Researcher: The target is a phage tail protein from Macrococcus: MAKQIELTVDYEKGTKKVFKMKVLTGLHTMRAMRLGAKLEKLNDSKDKEAVLSEIDLIEELLDLITDAYKEQFTKDEMLEGISQSDFYDVLQEQLAMIAAPDIQSKDTKDFLEKKKN

The starting binder is a nanobody, numbered sequentially along its chain: DVQLVESGGGLVQPGGSLRLSCAYSGSGIRLKGADWYRQAPGKERELVAGIVRQYSTSADSTNYADSVKGRFTISRDSAKNTVYLQMNSLKPEDTAVYYCNAELRRGFGLNNYWGQGTQVTVSS

Co-folded model of the target and the binder:
Amino acid sequence: MAKQIELTVDYEKGTKKVFKMKVLTGLHTMRAMRLGAKLEKLNDSKDKEAVLSEIDLIEELLDLITDAYKEQFTKDEMLEGISQSDFYDVLQEQLAMIAAPDIQSKDTKDFLEKKKN
Amino acid sequence: DVQLVESGGGLVQPGGSLRLSCAYSGSGIRLKGADWYRQAPGKERELVAGIVRQYSTSADSTNYADSVKGRFTISRDSAKNTVYLQMNSLKPEDTAVYYCNAELRRGFGLNNYWGQGTQVTVSS
């Protein structure tokens, strides 16, 4: 799986552009894994304060993503380039890309593992 | 709140075709992926086909069991909240109850849901 993002850059024409991640370091991996763990813990919480924590985690995730792309786009440009309905899916996909080496290999491995117990 | 319903099963002659549907519904949910399973009498449930949405590329990721590759096609229509399994060149050994398992997202939450199954019978 290519480590990239597709963003709408011209709403009038519906033009989209693909940006590719730059070289990632172990620091990116550690930040992504830490964020992933926090988001998983948040989903298990039914606490009303979880909403404020979610916003903070989303802001941290946006910082991580824009850093992984070496500021080829700003946080505002990324947010404007993602449809409202795809927001969580796109962010989760980007987090997984930063944390793991290959989503397509993972998807194939997951399918084969589902065939076992 | 979440509901998943299979349909499209039935009786068909060998060499025939059927299209199974897996319709999902619920407030604020979005499909991440889905799998079709089948279980014949006296046998273990087996994975038949899977589809996973990808947002960074133009195409979904699909996978098939060797026994159905080339004959079955999994697809989706997000406007109709439905996943399909097109089954062509059906054989008696395809006779089974077919189950859809959908992975549905709400916010960052992601859960799997099962339908009740639809019977497919291929008989000469």

Modeller: None of these binders has been made or tested, so all structures and binding effects are predictions.

Researcher: Gain, loss or no change from R53Y and Y55P together, in the binder's CDR2?

Modeller: A predicted loss, so the starting design stays. Neither it nor the mutant can be placed reliably on the target, which leaves no contacts to explain the difference.

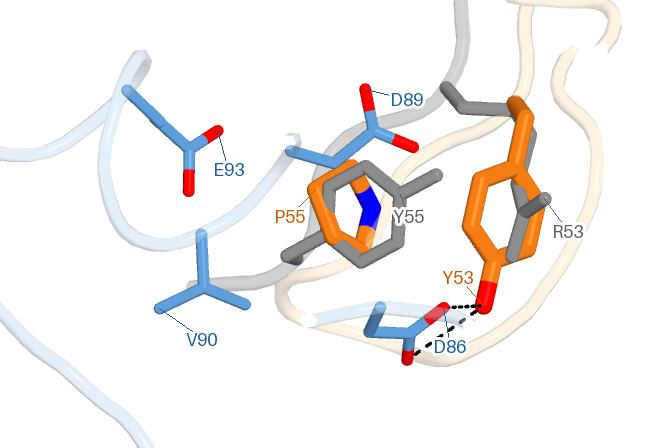
R53Y and Y55P, with old side chains in gray, new ones in orange, and target Asp86, Asp89, Val90 and Glu93 in blue. Dashes in these pictures mark polar contacts in a single prediction; the description keeps to bonds found in a majority of the models.

Researcher: Suppose Y55A were present instead. Would the nanobody become a poorer binder?

Modeller: No, a far better one in the prediction, and this becomes the best design so far. It now has a defined pose, with binder Ala55 resting against target Asp86 and its backbone hydrogen-bonding to target Glu93. A small side chain probably lets CDR2 settle close to this acidic helix.

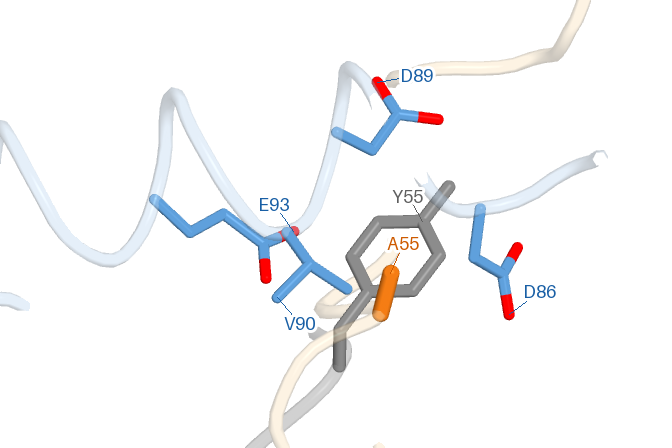
Y55A beside target Asp86, Asp89, Val90 and Glu93.

Researcher: I'm deciding whether to order G107S, in CDR3. Does it bind better or worse than the best design so far?

Modeller: Neither; predicted binding is about the same, so the binder keeps Gly107. Glycine only grazes target Tyr88, and serine makes fuller contact with it to no evident benefit.

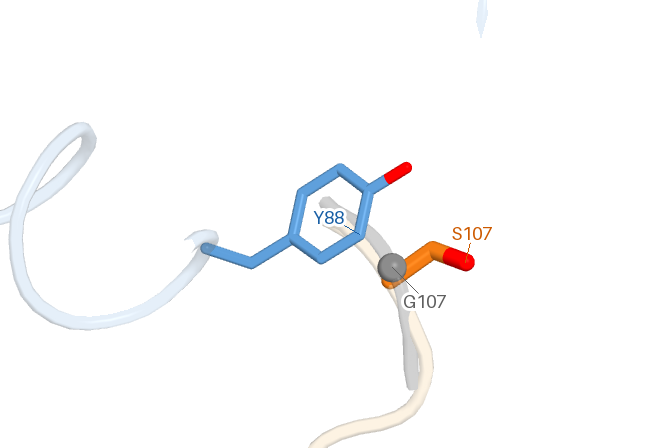
G107S next to target Tyr88.

Researcher: Gain, loss or no change from A55Y with F108M, in CDR3?

Modeller: A predicted loss. Binder Phe108 nestles among target Leu39, Glu54, Ile58, Tyr88 and Leu91, a largely hydrophobic patch, while methionine reaches only Glu54 and Tyr88. Binder Tyr55 adds contacts, including a hydrogen bond to target Asp89, and binder Ser56 picks up target Gln4. But the salt bridges from binder Lys32 and Arg53 to target Glu93 and Asp89 disappear, as does the hydrogen bond from binder Gln54 to target Asp107. Either mutation could contribute.

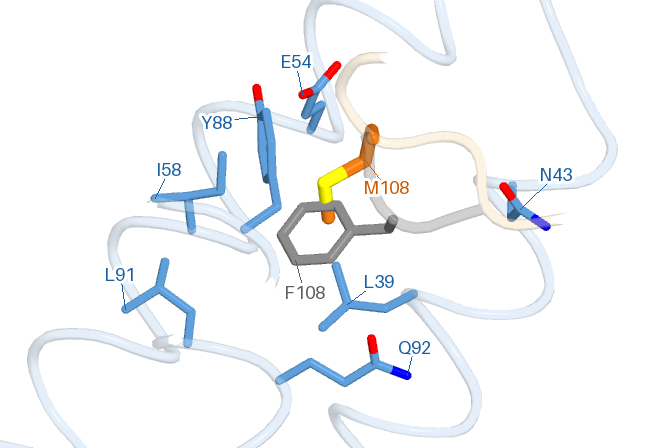
F108M among target Leu39, Glu54, Ile58, Tyr88 and Leu91.

Researcher: Suppose CDR2 carried S56K. Would that make a poorer binder?

Modeller: Yes, a far poorer one, as modelled. Binder Ser56 pairs backbone to backbone with target Glu6, on a strand, and hydrogen-bonds to target Glu93 and Gln94, on a helix. With lysine, no reliable pose remains. Its charge might seem suited to these acids, but it is probably too long for the space.

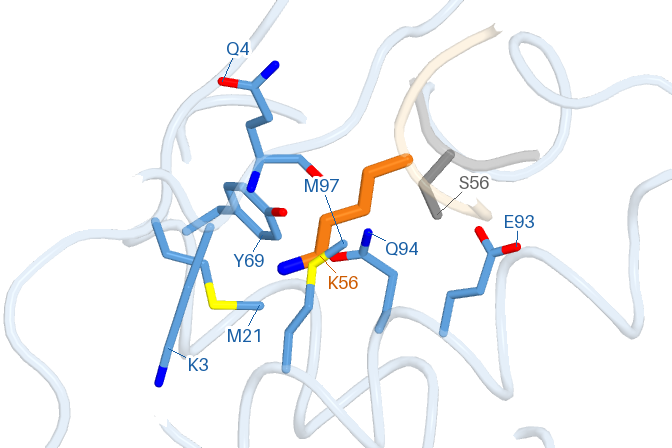
S56K laid onto the earlier design's pose, near target Gln4, Glu93, Gln94 and Met97.

Researcher: If I order S58T, in CDR2, with F108A, should I expect better or worse binding?

Modeller: Worse; predicted binding drops. Binder Ser58 hydrogen-bonds to target Glu6, which threonine hardly reaches. Binder Ala108 retains only target Tyr88 from the patch that phenylalanine covers, and binder Gln54 loses its bond to target Asp107. Removing the ring is a plausible cause, though this mutant doesn't separate the two mutations.

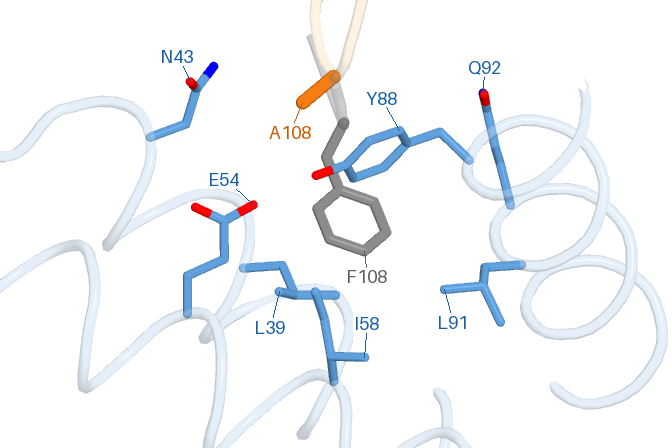
F108A with target Leu39, Glu54, Ile58, Tyr88 and Leu91.

Researcher: Is Q54I, in CDR2, a gain, a loss or no change?

Modeller: A predicted gain, and it joins Y55A in the best design so far. Binder Gln54 hydrogen-bonds to target Asp107, whereas isoleucine just brushes target Met1 and Glu93. Salt bridges from binder Arg30 to target Asp86 and from binder Asp35 to target Lys114 also go, so the contacts don't explain the improvement.

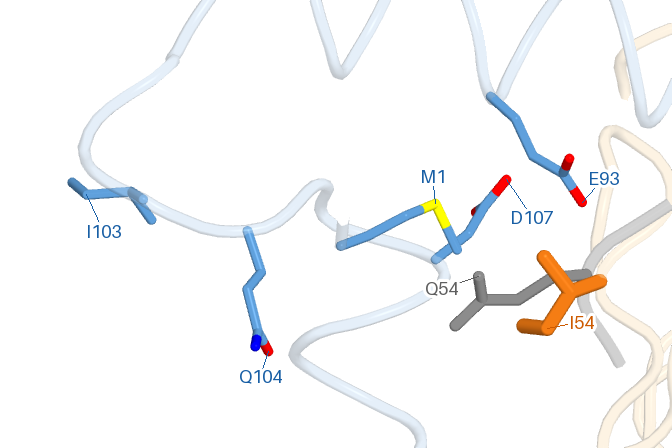
Q54I near target Met1, Glu93 and Asp107.

Researcher: Suppose A55Y were now the only new mutation. Would binding be poorer?

Modeller: Yes, it is predicted to be. Binder Tyr55 keeps alanine's contacts, adds target Val90 and hydrogen-bonds to target Asp89. However, the nanobody shifts: its Lys32 and Arg53 lose salt bridges to target Glu93 and Asp86, and its Ser56 trades backbone pairing with target Glu6 for contact with Gln4. The larger ring seems to gain its contacts at its neighbours' expense.

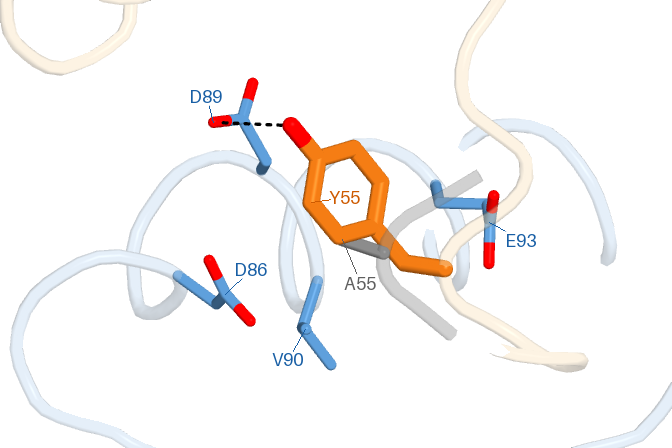
A55Y against target Asp86, Asp89, Val90 and Glu93.

Researcher: I'm considering G33Y, in CDR1. Better or worse than the best design so far?

Modeller: Worse; computed binding falls. Binder Gly33 has no lasting contact with the target, and tyrosine only skims target Lys115, while binder Arg30 regains its salt bridge to target Asp86. Those changes leave the drop unexplained.

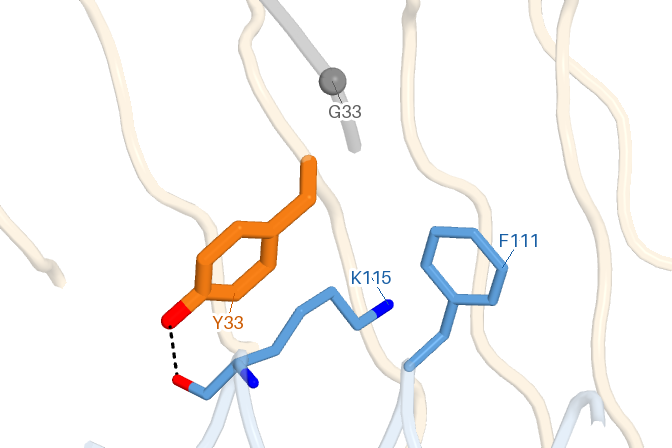
G33Y near target Phe111 and Lys115.

Researcher: Gain, loss or no change from S56M?

Modeller: A large predicted loss. Binder Ser56 ties together target Glu6, Glu93 and Gln94, and the methionine mutant finds no dependable placement. Methionine is uncharged yet fares like lysine, which suggests that bulk or the missing hydroxyl is the problem.

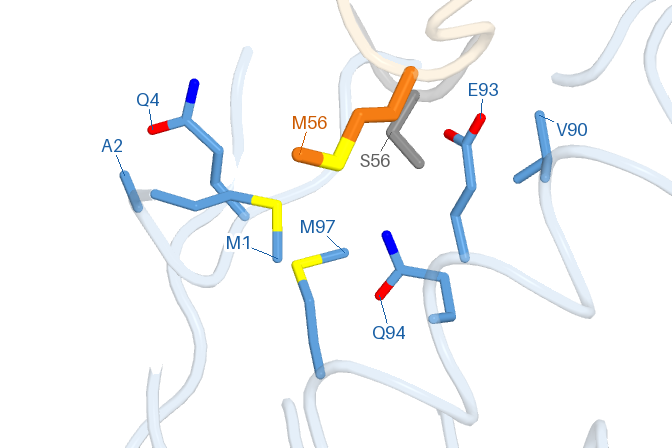
S56M among target Gln4, Val90, Glu93, Gln94 and Met97.

Researcher: Suppose S56N came with L110F, in CDR3. Would the binder be poorer?

Modeller: Yes, by prediction. The pose moves, and binder Asn56 bonds to the backbone of target Glu6, Gly81 and Ser83, giving up serine's bonds to target Glu93 and Gln94. Binder Arg30 and Arg53 gain salt bridges to target Asp89, but binder Ser58 loses its bond to target Glu6, and binder Arg105 leaves target Tyr88. Binder position 110 makes no steady contact either way, so S56N is the likelier cause, though it isn't isolated.

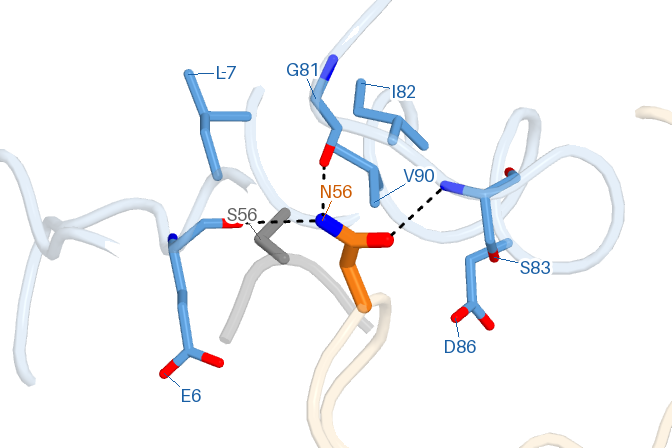
S56N with the old binder laid onto the new pose, near target Glu6, Gly81, Ile82, Ser83, Asp86 and Val90.

Researcher: I might order F108Y. Does it bind better or worse?

Modeller: Worse, in the prediction. Binder Phe108 here lies against target Leu39, Glu54, Ile58, Leu61, Tyr88, Leu91 and Gln92, with a backbone hydrogen bond to target Asn43. With tyrosine the binder moves, and of these only Tyr88 remains. The pocket may have neither room nor a polar partner for the added hydroxyl.

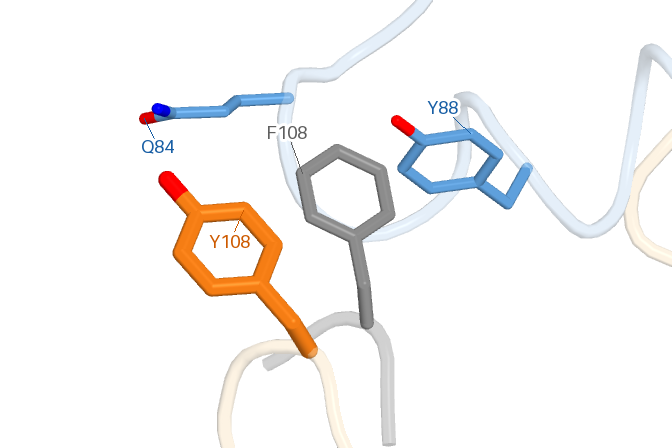
F108Y with the old binder laid onto the new pose, beside target Gln84 and Tyr88.

Researcher: And F108Q: gain, loss or no change?

Modeller: A loss in modelled binding. Binder Gln108 touches and hydrogen-bonds to target Tyr88 but abandons the rest of the pocket. The shifted pose links binder Arg30 to target Asp86 and binder Arg105 to target Gln92, which apparently cannot replace the burial of a hydrophobic ring.

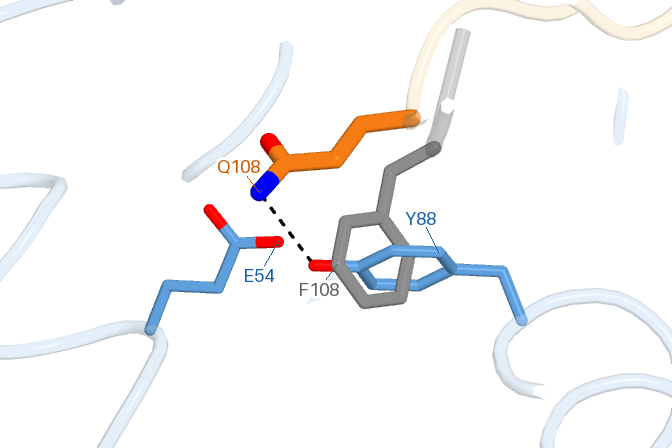
F108Q with the old binder laid onto the new pose, beside target Glu54 and Tyr88.

Researcher: Suppose R30L were present in CDR1. Would binding suffer?

Modeller: No, it is expected to be about as good as before, and the binder keeps Arg30. Both side chains lean on target Ser85, and binder Arg105 gains a hydrogen bond to target Gln92. Arg30 has no salt bridge to lose in this design, which may be why its charge matters little.

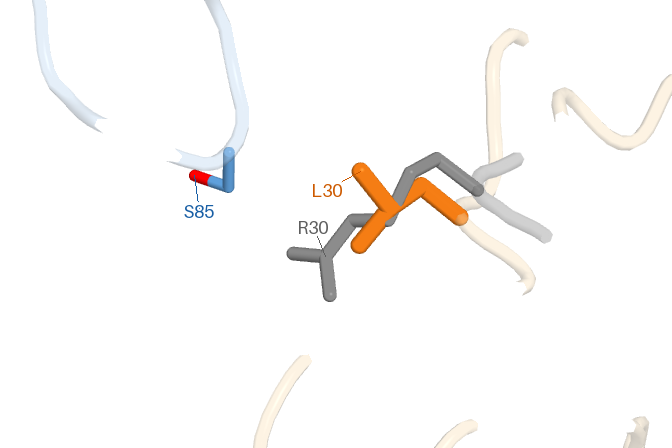
R30L next to target Ser85.

Researcher: I'm weighing an order for I51E, in CDR2, with E103D, in CDR3. Better or worse?

Modeller: Better; predicted binding improves, and both mutations enter the best design so far. Neither binder position holds a steady target contact before or after. The pose shifts, so the effect may be indirect, perhaps through loop shape, but the contacts don't show why or which mutation matters.

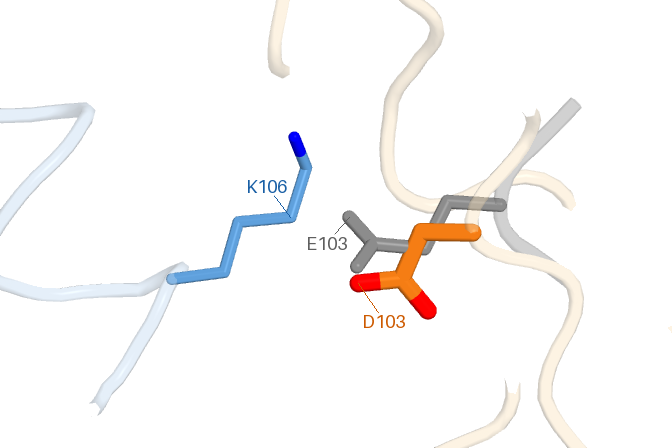
E103D near target Lys106.

Researcher: Gain, loss or no change from S56I on that design?

Modeller: A large predicted loss. Binder Ser56 still bonds to target Glu6, Glu93 and Gln94, whereas the mutant cannot be positioned with confidence. Isoleucine is branched and has no hydroxyl, so it probably suits this tight polar site no better than methionine does.

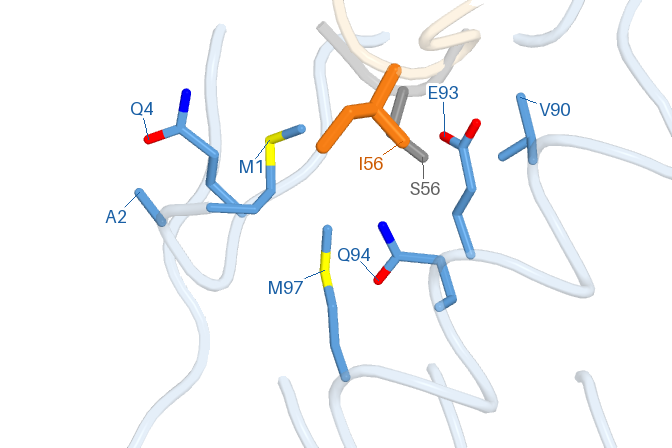
S56I among target Gln4, Val90, Glu93, Gln94 and Met97.

Researcher: Suppose A55E and D103E were both present. Would this be a poorer binder?

Modeller: Yes, a much poorer one is predicted, with no reliable pose. Binder Ala55 sits against target Asp86 and bonds to Glu93, so glutamate would bring bulk and negative charge to an acidic surface. That is the likelier cause, since binder Asp103 has no steady contact and earlier designs hold a pose with Glu103, but the effects aren't separated.

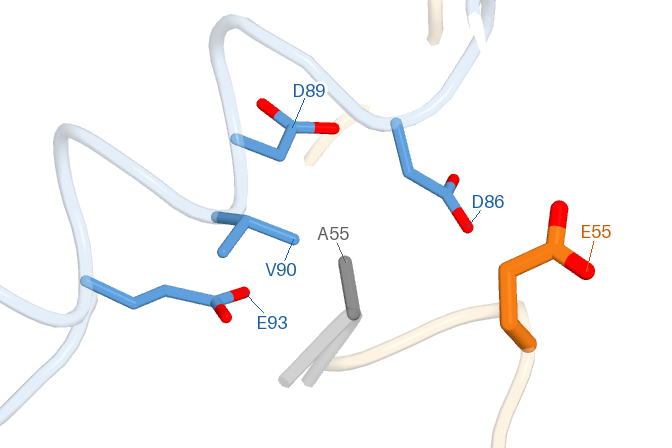
A55E laid onto the earlier design's pose, beside target Asp86, Asp89, Val90 and Glu93.

Researcher: If I order R53F, does it bind better or worse than the best design so far?

Modeller: Worse; computed binding drops. Binder Arg53 forms a salt bridge with target Asp86, while phenylalanine makes only glancing contact with target Asp86 and Glu93, and the pose moves. Losing the charge pairing probably accounts for it.

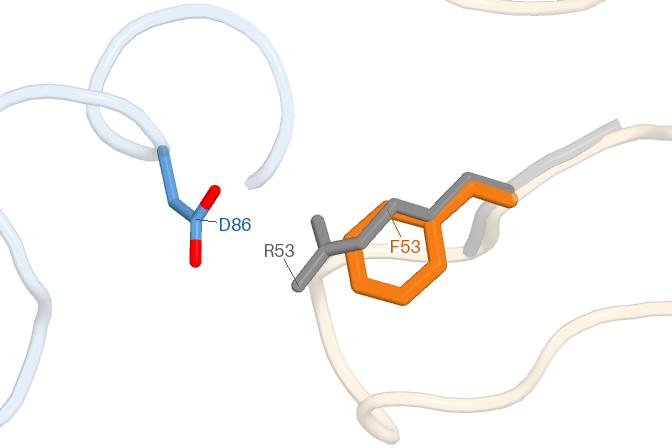
R53F next to target Asp86.

Researcher: Which design comes out best overall?

Modeller: The one carrying I51E, Q54I, Y55A and E103D: DVQLVESGGGLVQPGGSLRLSCAYSGSGIRLKGADWYRQAPGKERELVAGEVRIASTSADSTNYADSVKGRFTISRDSAKNTVYLQMNSLKPEDTAVYYCNADLRRGFGLNNYWGQGTQVTVSS

It is predicted to bind far better than the start, with moderate confidence in the modelled interface.

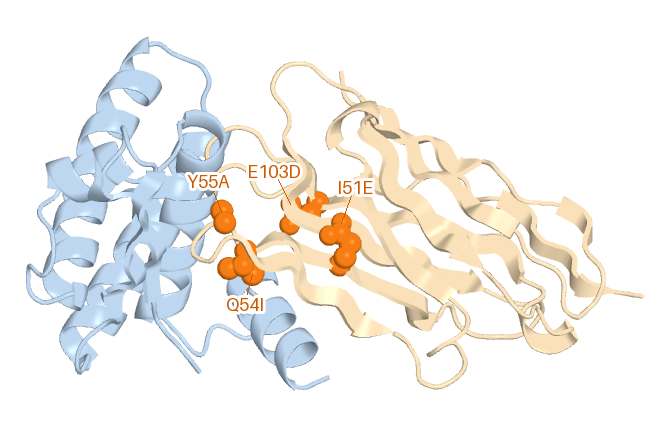
The whole final complex, with the target pale blue, the binder pale orange and the side chains that differ from the start as orange spheres.

Researcher: What does this target want from a binder?

Modeller: The predictions favor two anchors. One is CDR2, fitted closely against the target's Gln4 to Glu6 strand and the acidic helix bearing Asp86 and Glu93. There they favor a small alanine at binder position 55, a hydrogen-bonding serine at 56 and a positive arginine at 53, with binder Thr57 and Ser58 contacting the strand. The other is binder Phe108, whose nonpolar ring sits among target Leu39, Ile58, Tyr88 and Leu91.

Around these, binder Lys32 and Arg30 pair with target Glu93 and Asp89, and binder Arg105 bonds to target Gln92, although leucine does about as well at 30 in an earlier design. Binder Ile54 is also favored, as are Glu51 and Asp103 together, for reasons the contacts don't reveal.

The predictions argue against larger side chains at binder position 56, tyrosine and probably an acid at 55, phenylalanine at 53, and polar or probably smaller replacements at 108. New contacts are no sure gain, especially when they displace either anchor.